Side-chain fit in a nanobody against the Liberibacter DNA polymerase III chi subunit

The site on the DNA polymerase III chi subunit of Liberibacter posed a mixed chemical problem. Nonpolar side chains from a helix and neighbouring strands lay among charged and polar groups, so a binder had to cover the former while accommodating the latter. The structures and outcomes described here all came from structure prediction, and binding was never measured.

The target sequence was: MTDFLFCRFKHNWQNDFLILLESEYQNGLRISIQCGSERIRDALNERLWTWKRDSFMPHGIDVGEEEALASFQPILLTVSSNNANASMVRFFVDQASMHIGDMDHYKKIIFIINTDDQESLKWGRANWKNLKSNGYTLTFL

The starting nanobody was: QVQLVESGGGLVQPGRSLRLSCAASGYTGNFILGAWYRQAPGKQRELVASIARSGITNYADSVKGRFTISRDNGKNTVYLQMNSLKPEDTAVYYCNVNLGRYWGQGTQVTVSS

A model of the two together, with the target as the first chain:
Amino acid sequence: MTDFLFCRFKHNWQNDFLILLESEYQNGLRISIQCGSERIRDALNERLWTWKRDSFMPHGIDVGEEEALASFQPILLTVSSNNANASMVRFFVDQASMHIGDMDHYKKIIFIINTDDQESLKWGRANWKNLKSNGYTLTFL
Amino acid sequence: QVQLVESGGGLVQPGRSLRLSCAASGYTGNFILGAWYRQAPGKQRELVASIARSGITNYADSVKGRFTISRDNGKNTVYLQMNSLKPEDTAVYYCNVNLGRYWGQGTQVTVSS
């Protein structure tokens, strides 16, 4: 049964998100991160290489030269709705578009909401309403 | 290795209060999400309350106005103040941080006359 989680952060949402991502990585499931833009996808991809001095979280993107490696990545960043690494945990960040497709595949779907950003709040409410109207049970954190 | 140790449960009469504590050991940084869940016999584990590092909180409808979640950032500790306890609050209470996979033993809360 898929857990739908909505996490609210106020300030530097990227820092809080990365701490949460590390926790999910340590849980041992494959992760995908759907970003709303190539800019944020690329920024997060770069930041994950330098985020912590003694931390290493293997990751990649699902396009370009790395596309052939996507299925092997424990953490995969994307702007598309594809699930190329067969992840069981999916993050939605940066107002990424969510489609109600094969939601039952995931163990967790986690929306990251920046409460200091009105567009992020609007996006969070829209996704909450859409999922609720389709009968899902949702957790607000 | 990260460990979560819940404490503060017990047997109390309806209308009384308890304060639960959750100590996270082996954790090298501040957690960004703390949460309390509970599980009554024959029921699924449910979220009771959550608190973010920013101070944003959420409560289950059944506990709003009676329970208060708090955190001590300096001690990596999450608290749950439970006031006006009802028999329906009887459950094993579990804490969780950063949506972690593993659960401790929990602490039993029993509200009975």

Residues are numbered sequentially along each chain, without an antibody numbering scheme. In the starting model, the binder's I32 and L33 in CDR1 and L99 in CDR3 gathered around the target's helical L20, reaching also to F9, L141 and L5 on the strands. In CDR2, R53 formed a salt bridge with the target's D16, while T57 and N58 hydrogen-bonded to its R8 and F140. Each trial altered the running best, initially this design.

In the first trial, G34S in CDR1 scored above the starting design. Neither glycine nor serine made steady contact with the target, but the binder's L99 gained packing against the target's I110. Serine restricts the backbone more than glycine, so it may have helped indirectly by steadying the binder. The change was carried forward.

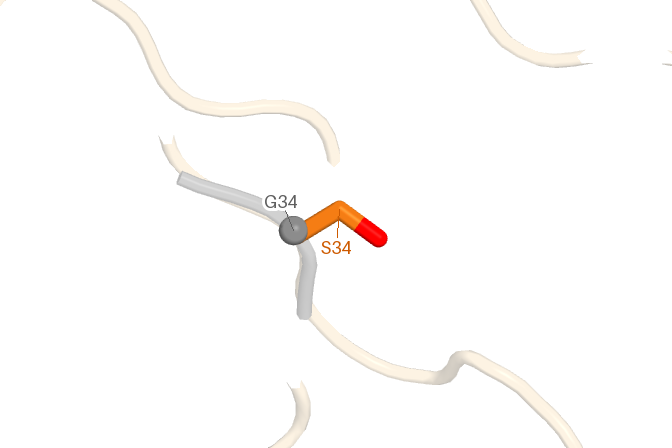
G34S, with the old residue in gray and the new in orange; target residues, blue in the close-ups, are too distant to appear here. Dashes in these pictures mark polar contacts in a single prediction; a bond that most other predictions lack is treated as absent in the text.

N98S in CDR3 was predicted to impair binding. Asparagine had hydrogen-bonded through its backbone to the target's helical S23, whereas serine used its side chain. The binder's L33 picked up the target's C7, but L99 lost its backbone hydrogen bond to N27, suggesting that the shorter residue seated the loop less well.

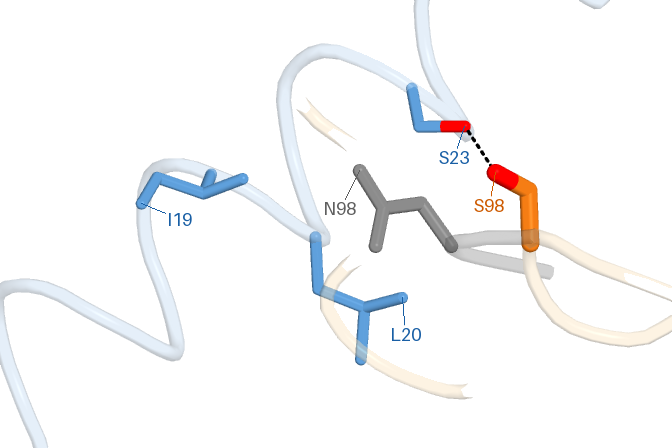
N98S beside the target's I19, L20 and S23.

L99W, at the next CDR3 position, scored far below the running best. Leucine had rested against the target's L5, L20 and I110, with backbone hydrogen bonds to N27 and K108. Tryptophan yielded no reliable binding arrangement, probably because its rigid indole was too large for the space between helix and strands.

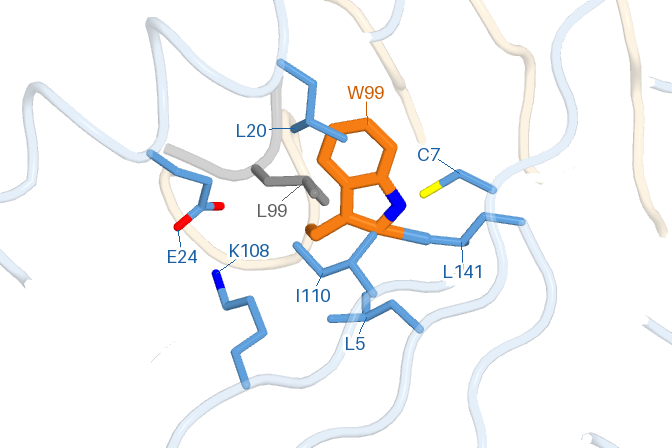
L99W among target residues including L5, L20, K108 and I110.

N30S in CDR1 left the prediction essentially unchanged and was not retained. Both polar side chains only grazed the target's I19, so shortening the residue apparently sacrificed little.

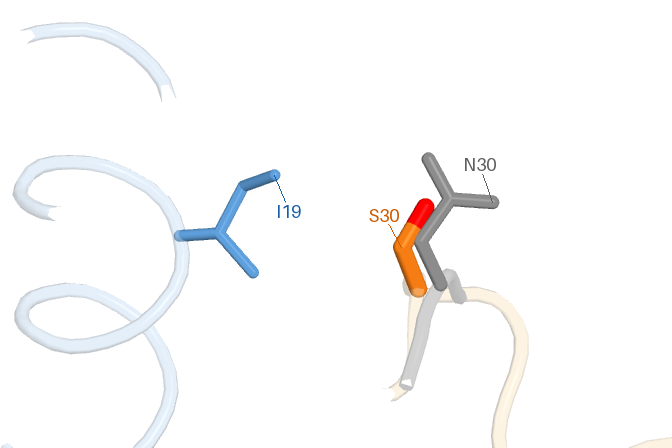
N30S near the target's I19.

L99F underperformed in silico. Phenylalanine kept leucine's nonpolar partners and added the target's C7, E24 and L141, but the backbone hydrogen bond to K108 disappeared. The ring may have found room only by displacing the loop, so broader contact did not amount to a better fit.

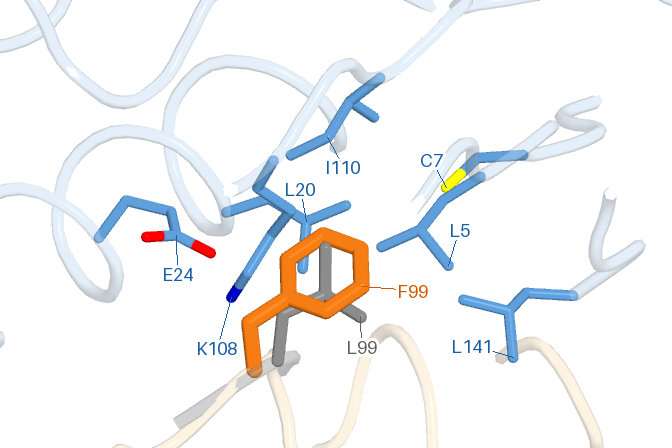
L99F with target residues including L5, C7, L20, E24, I110 and L141.

L99Y came out far behind in the prediction. Leucine's packing and hydrogen bonds gave way to a complex that could not be modelled with confidence. Tyrosine adds a hydroxyl to the phenyl ring, plausibly compounding the crowding with a polar group that is costly to bury.

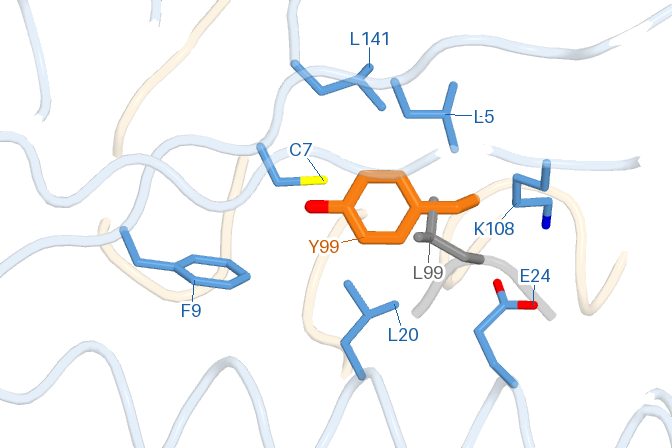
L99Y with target residues including L5, F9, L20, E24 and K108.

With I32Y in CDR1, the modelled interface deteriorated sharply. Isoleucine had lain against the target's F9 and its helical D16 and I19, but the tyrosine variant had no dependable placement. A long aromatic side chain was presumably too much for this junction of strand and helix.

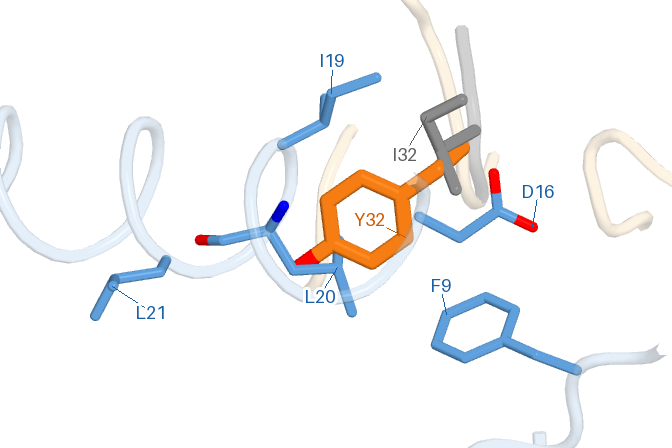
I32Y laid onto the earlier design's pose, with the target's F9, D16, I19, L20 and L21.

I56W in CDR2 scored below the running best. Isoleucine had packed along the target's R8, K10 and T115; tryptophan kept R8 and T115 but lost K10. The binder's S54 gained hydrogen bonds to R8 and K10, and L33 reached C7, while L99 lost I110. The larger ring seemed to shift the interface at a net cost.

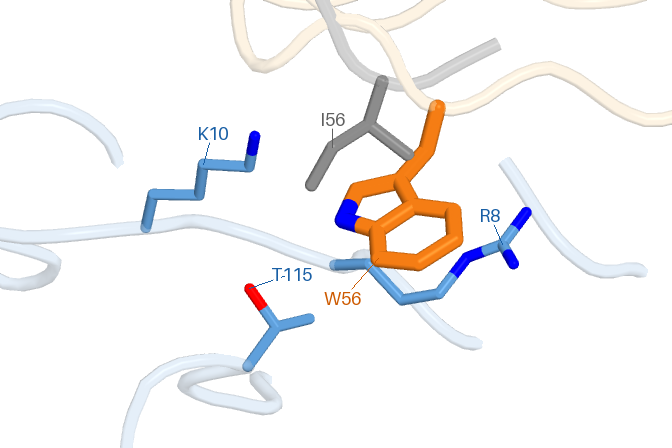
I56W against the target's R8, K10 and T115.

N30F performed about as well as the running best and was not adopted. Phenylalanine, like asparagine, merely brushed the target's I19. Its added nonpolar surface evidently found little to cover, consistent with a peripheral position.

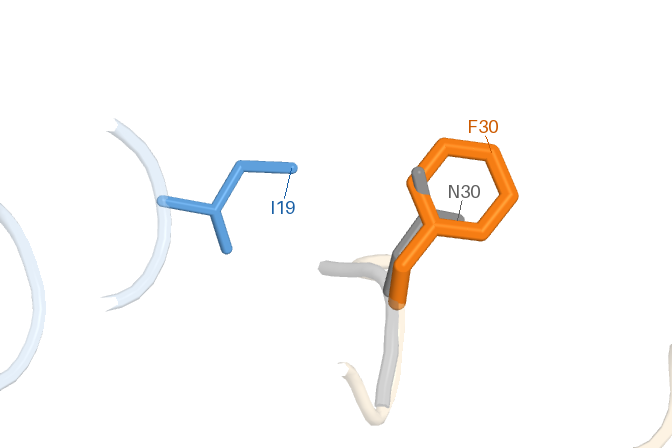
N30F near the target's I19.

S50R in CDR2 was predicted to impair binding severely. Serine had sat against the target's terminal L141, and with arginine no credible complex emerged. A long, charged side chain was probably hard to accommodate so close to that leucine.

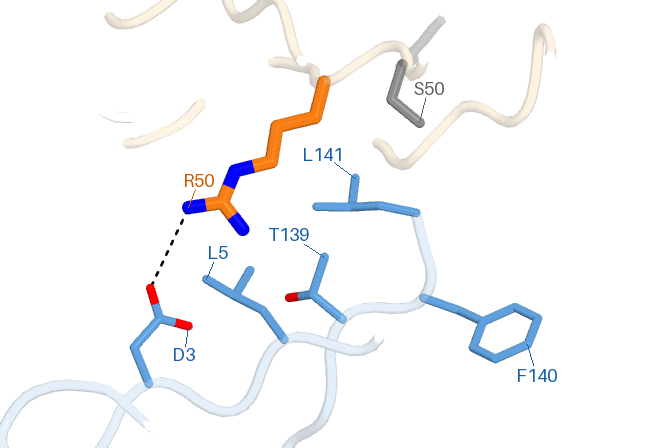
S50R with the target's D3, L5, T139, F140 and L141.

I32V outperformed the running best in silico and replaced it. Valine retained the target's D16 and I19 and exchanged F9 for L20, while the binder's L33 gained C7. Removing one carbon while keeping a branched, nonpolar side chain may have let CDR1 settle more closely against the target.

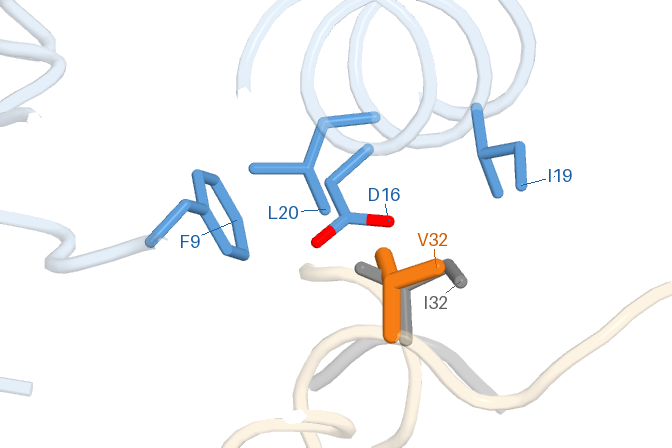
I32V with the target's F9, D16, I19 and L20.

With the adjacent change L33I, the modelled interface improved, and this variant became the running best. Isoleucine kept leucine's contacts with the target's C7 and L141 and added F9. Elsewhere, the binder's V32 reached F9, L99 reached C7, and R101 moved its packing from N27 to S23; I56 lost T115, and N98 lost its backbone hydrogen bond to S23. Because leucine and isoleucine are isomers, the benefit probably came from shape, with branching nearer the backbone suiting the strand surface.

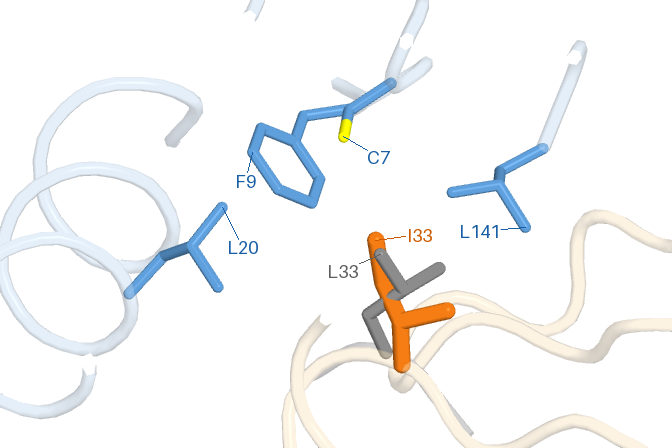
L33I with the target's C7, F9, L20 and L141.

V32W scored far below the running best. Valine had fitted against the target's F9, D16 and I19, whereas tryptophan left the binder without a well-defined placement. As with tyrosine, excess bulk was the likely cause.

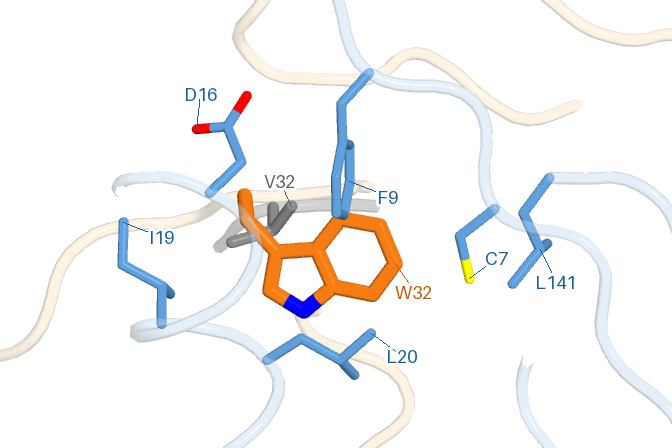
V32W among target residues including F9, D16, I19 and L20.

S50N came out behind in the prediction. In the running best, serine only skimmed the target's F140 and L141; asparagine packed against L141. The contacts alone did not explain the decline, although a larger polar group beside leucine could be unfavourable, as arginine had also suggested.

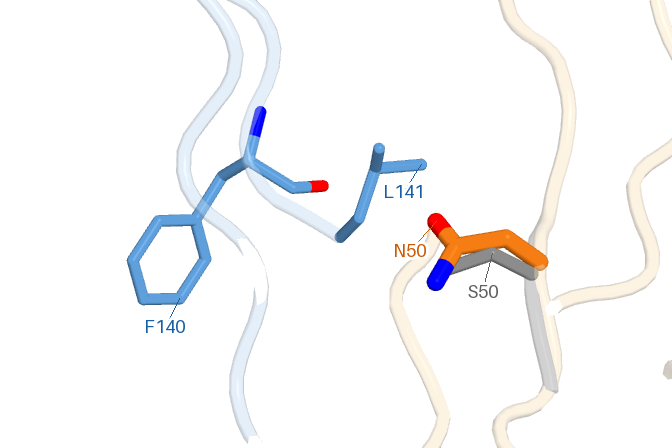
S50N beside the target's F140 and L141.

N98G underperformed by a wide margin in silico. Asparagine had by then been packing against the target's L20 and S23, while glycine made only glancing contact with S23, E24 and K108. The binder's V32 gained L20, L47 lost T139, and R101 traded S23 for N27 and a hydrogen bond to the Q26 backbone. Removing the side chain probably cost both packing and loop stiffness, in keeping with the milder decline seen with serine.

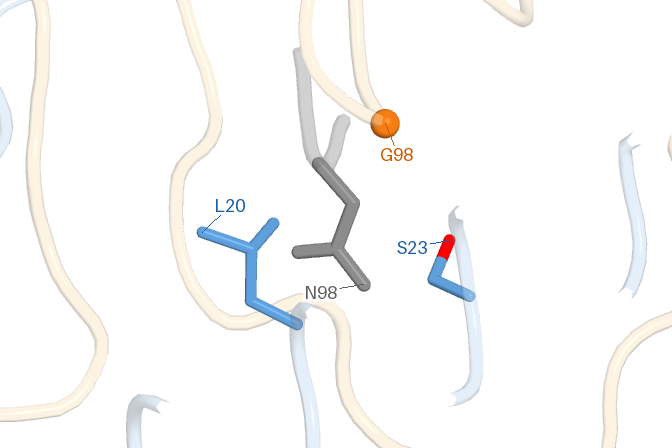
N98G with the target's L20 and S23.

The best design overall thus carried G34S, I32V and L33I. It scored far above the starting nanobody, and its interface was predicted with confidence.

Its sequence was: QVQLVESGGGLVQPGRSLRLSCAASGYTGNFVISAWYRQAPGKQRELVASIARSGITNYADSVKGRFTISRDNGKNTVYLQMNSLKPEDTAVYYCNVNLGRYWGQGTQVTVSS

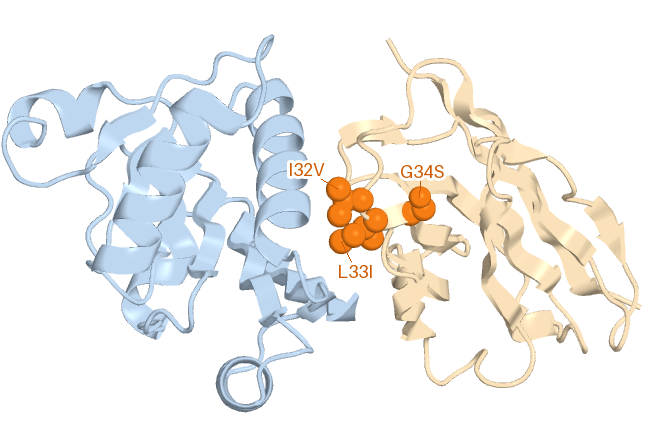
The final complex, with the target in pale blue, the binder in pale orange and the side chains that differ from the start as orange spheres.

Taken together, the predictions favoured compact aliphatic side chains at the centre of the interface: the binder's V32 against the target's F9, D16 and I19; I33 against C7, F9 and L141; and L99 against L5, C7, L20 and I110, with its backbone bonded to K108. Around these, they preferred asparagine at binder position 98 against the helix, isoleucine at 56 along the target's R8 and K10, and serine at 34 and 50. The binder's T57 and N58 kept their hydrogen bonds to the target's R8 and F140 but were never varied, and position 30 was indifferent to the changes tried. The predictions argued against aromatic rings at binder positions 32, 56 and 99, larger polar or charged residues at 50, and shorter residues at 98.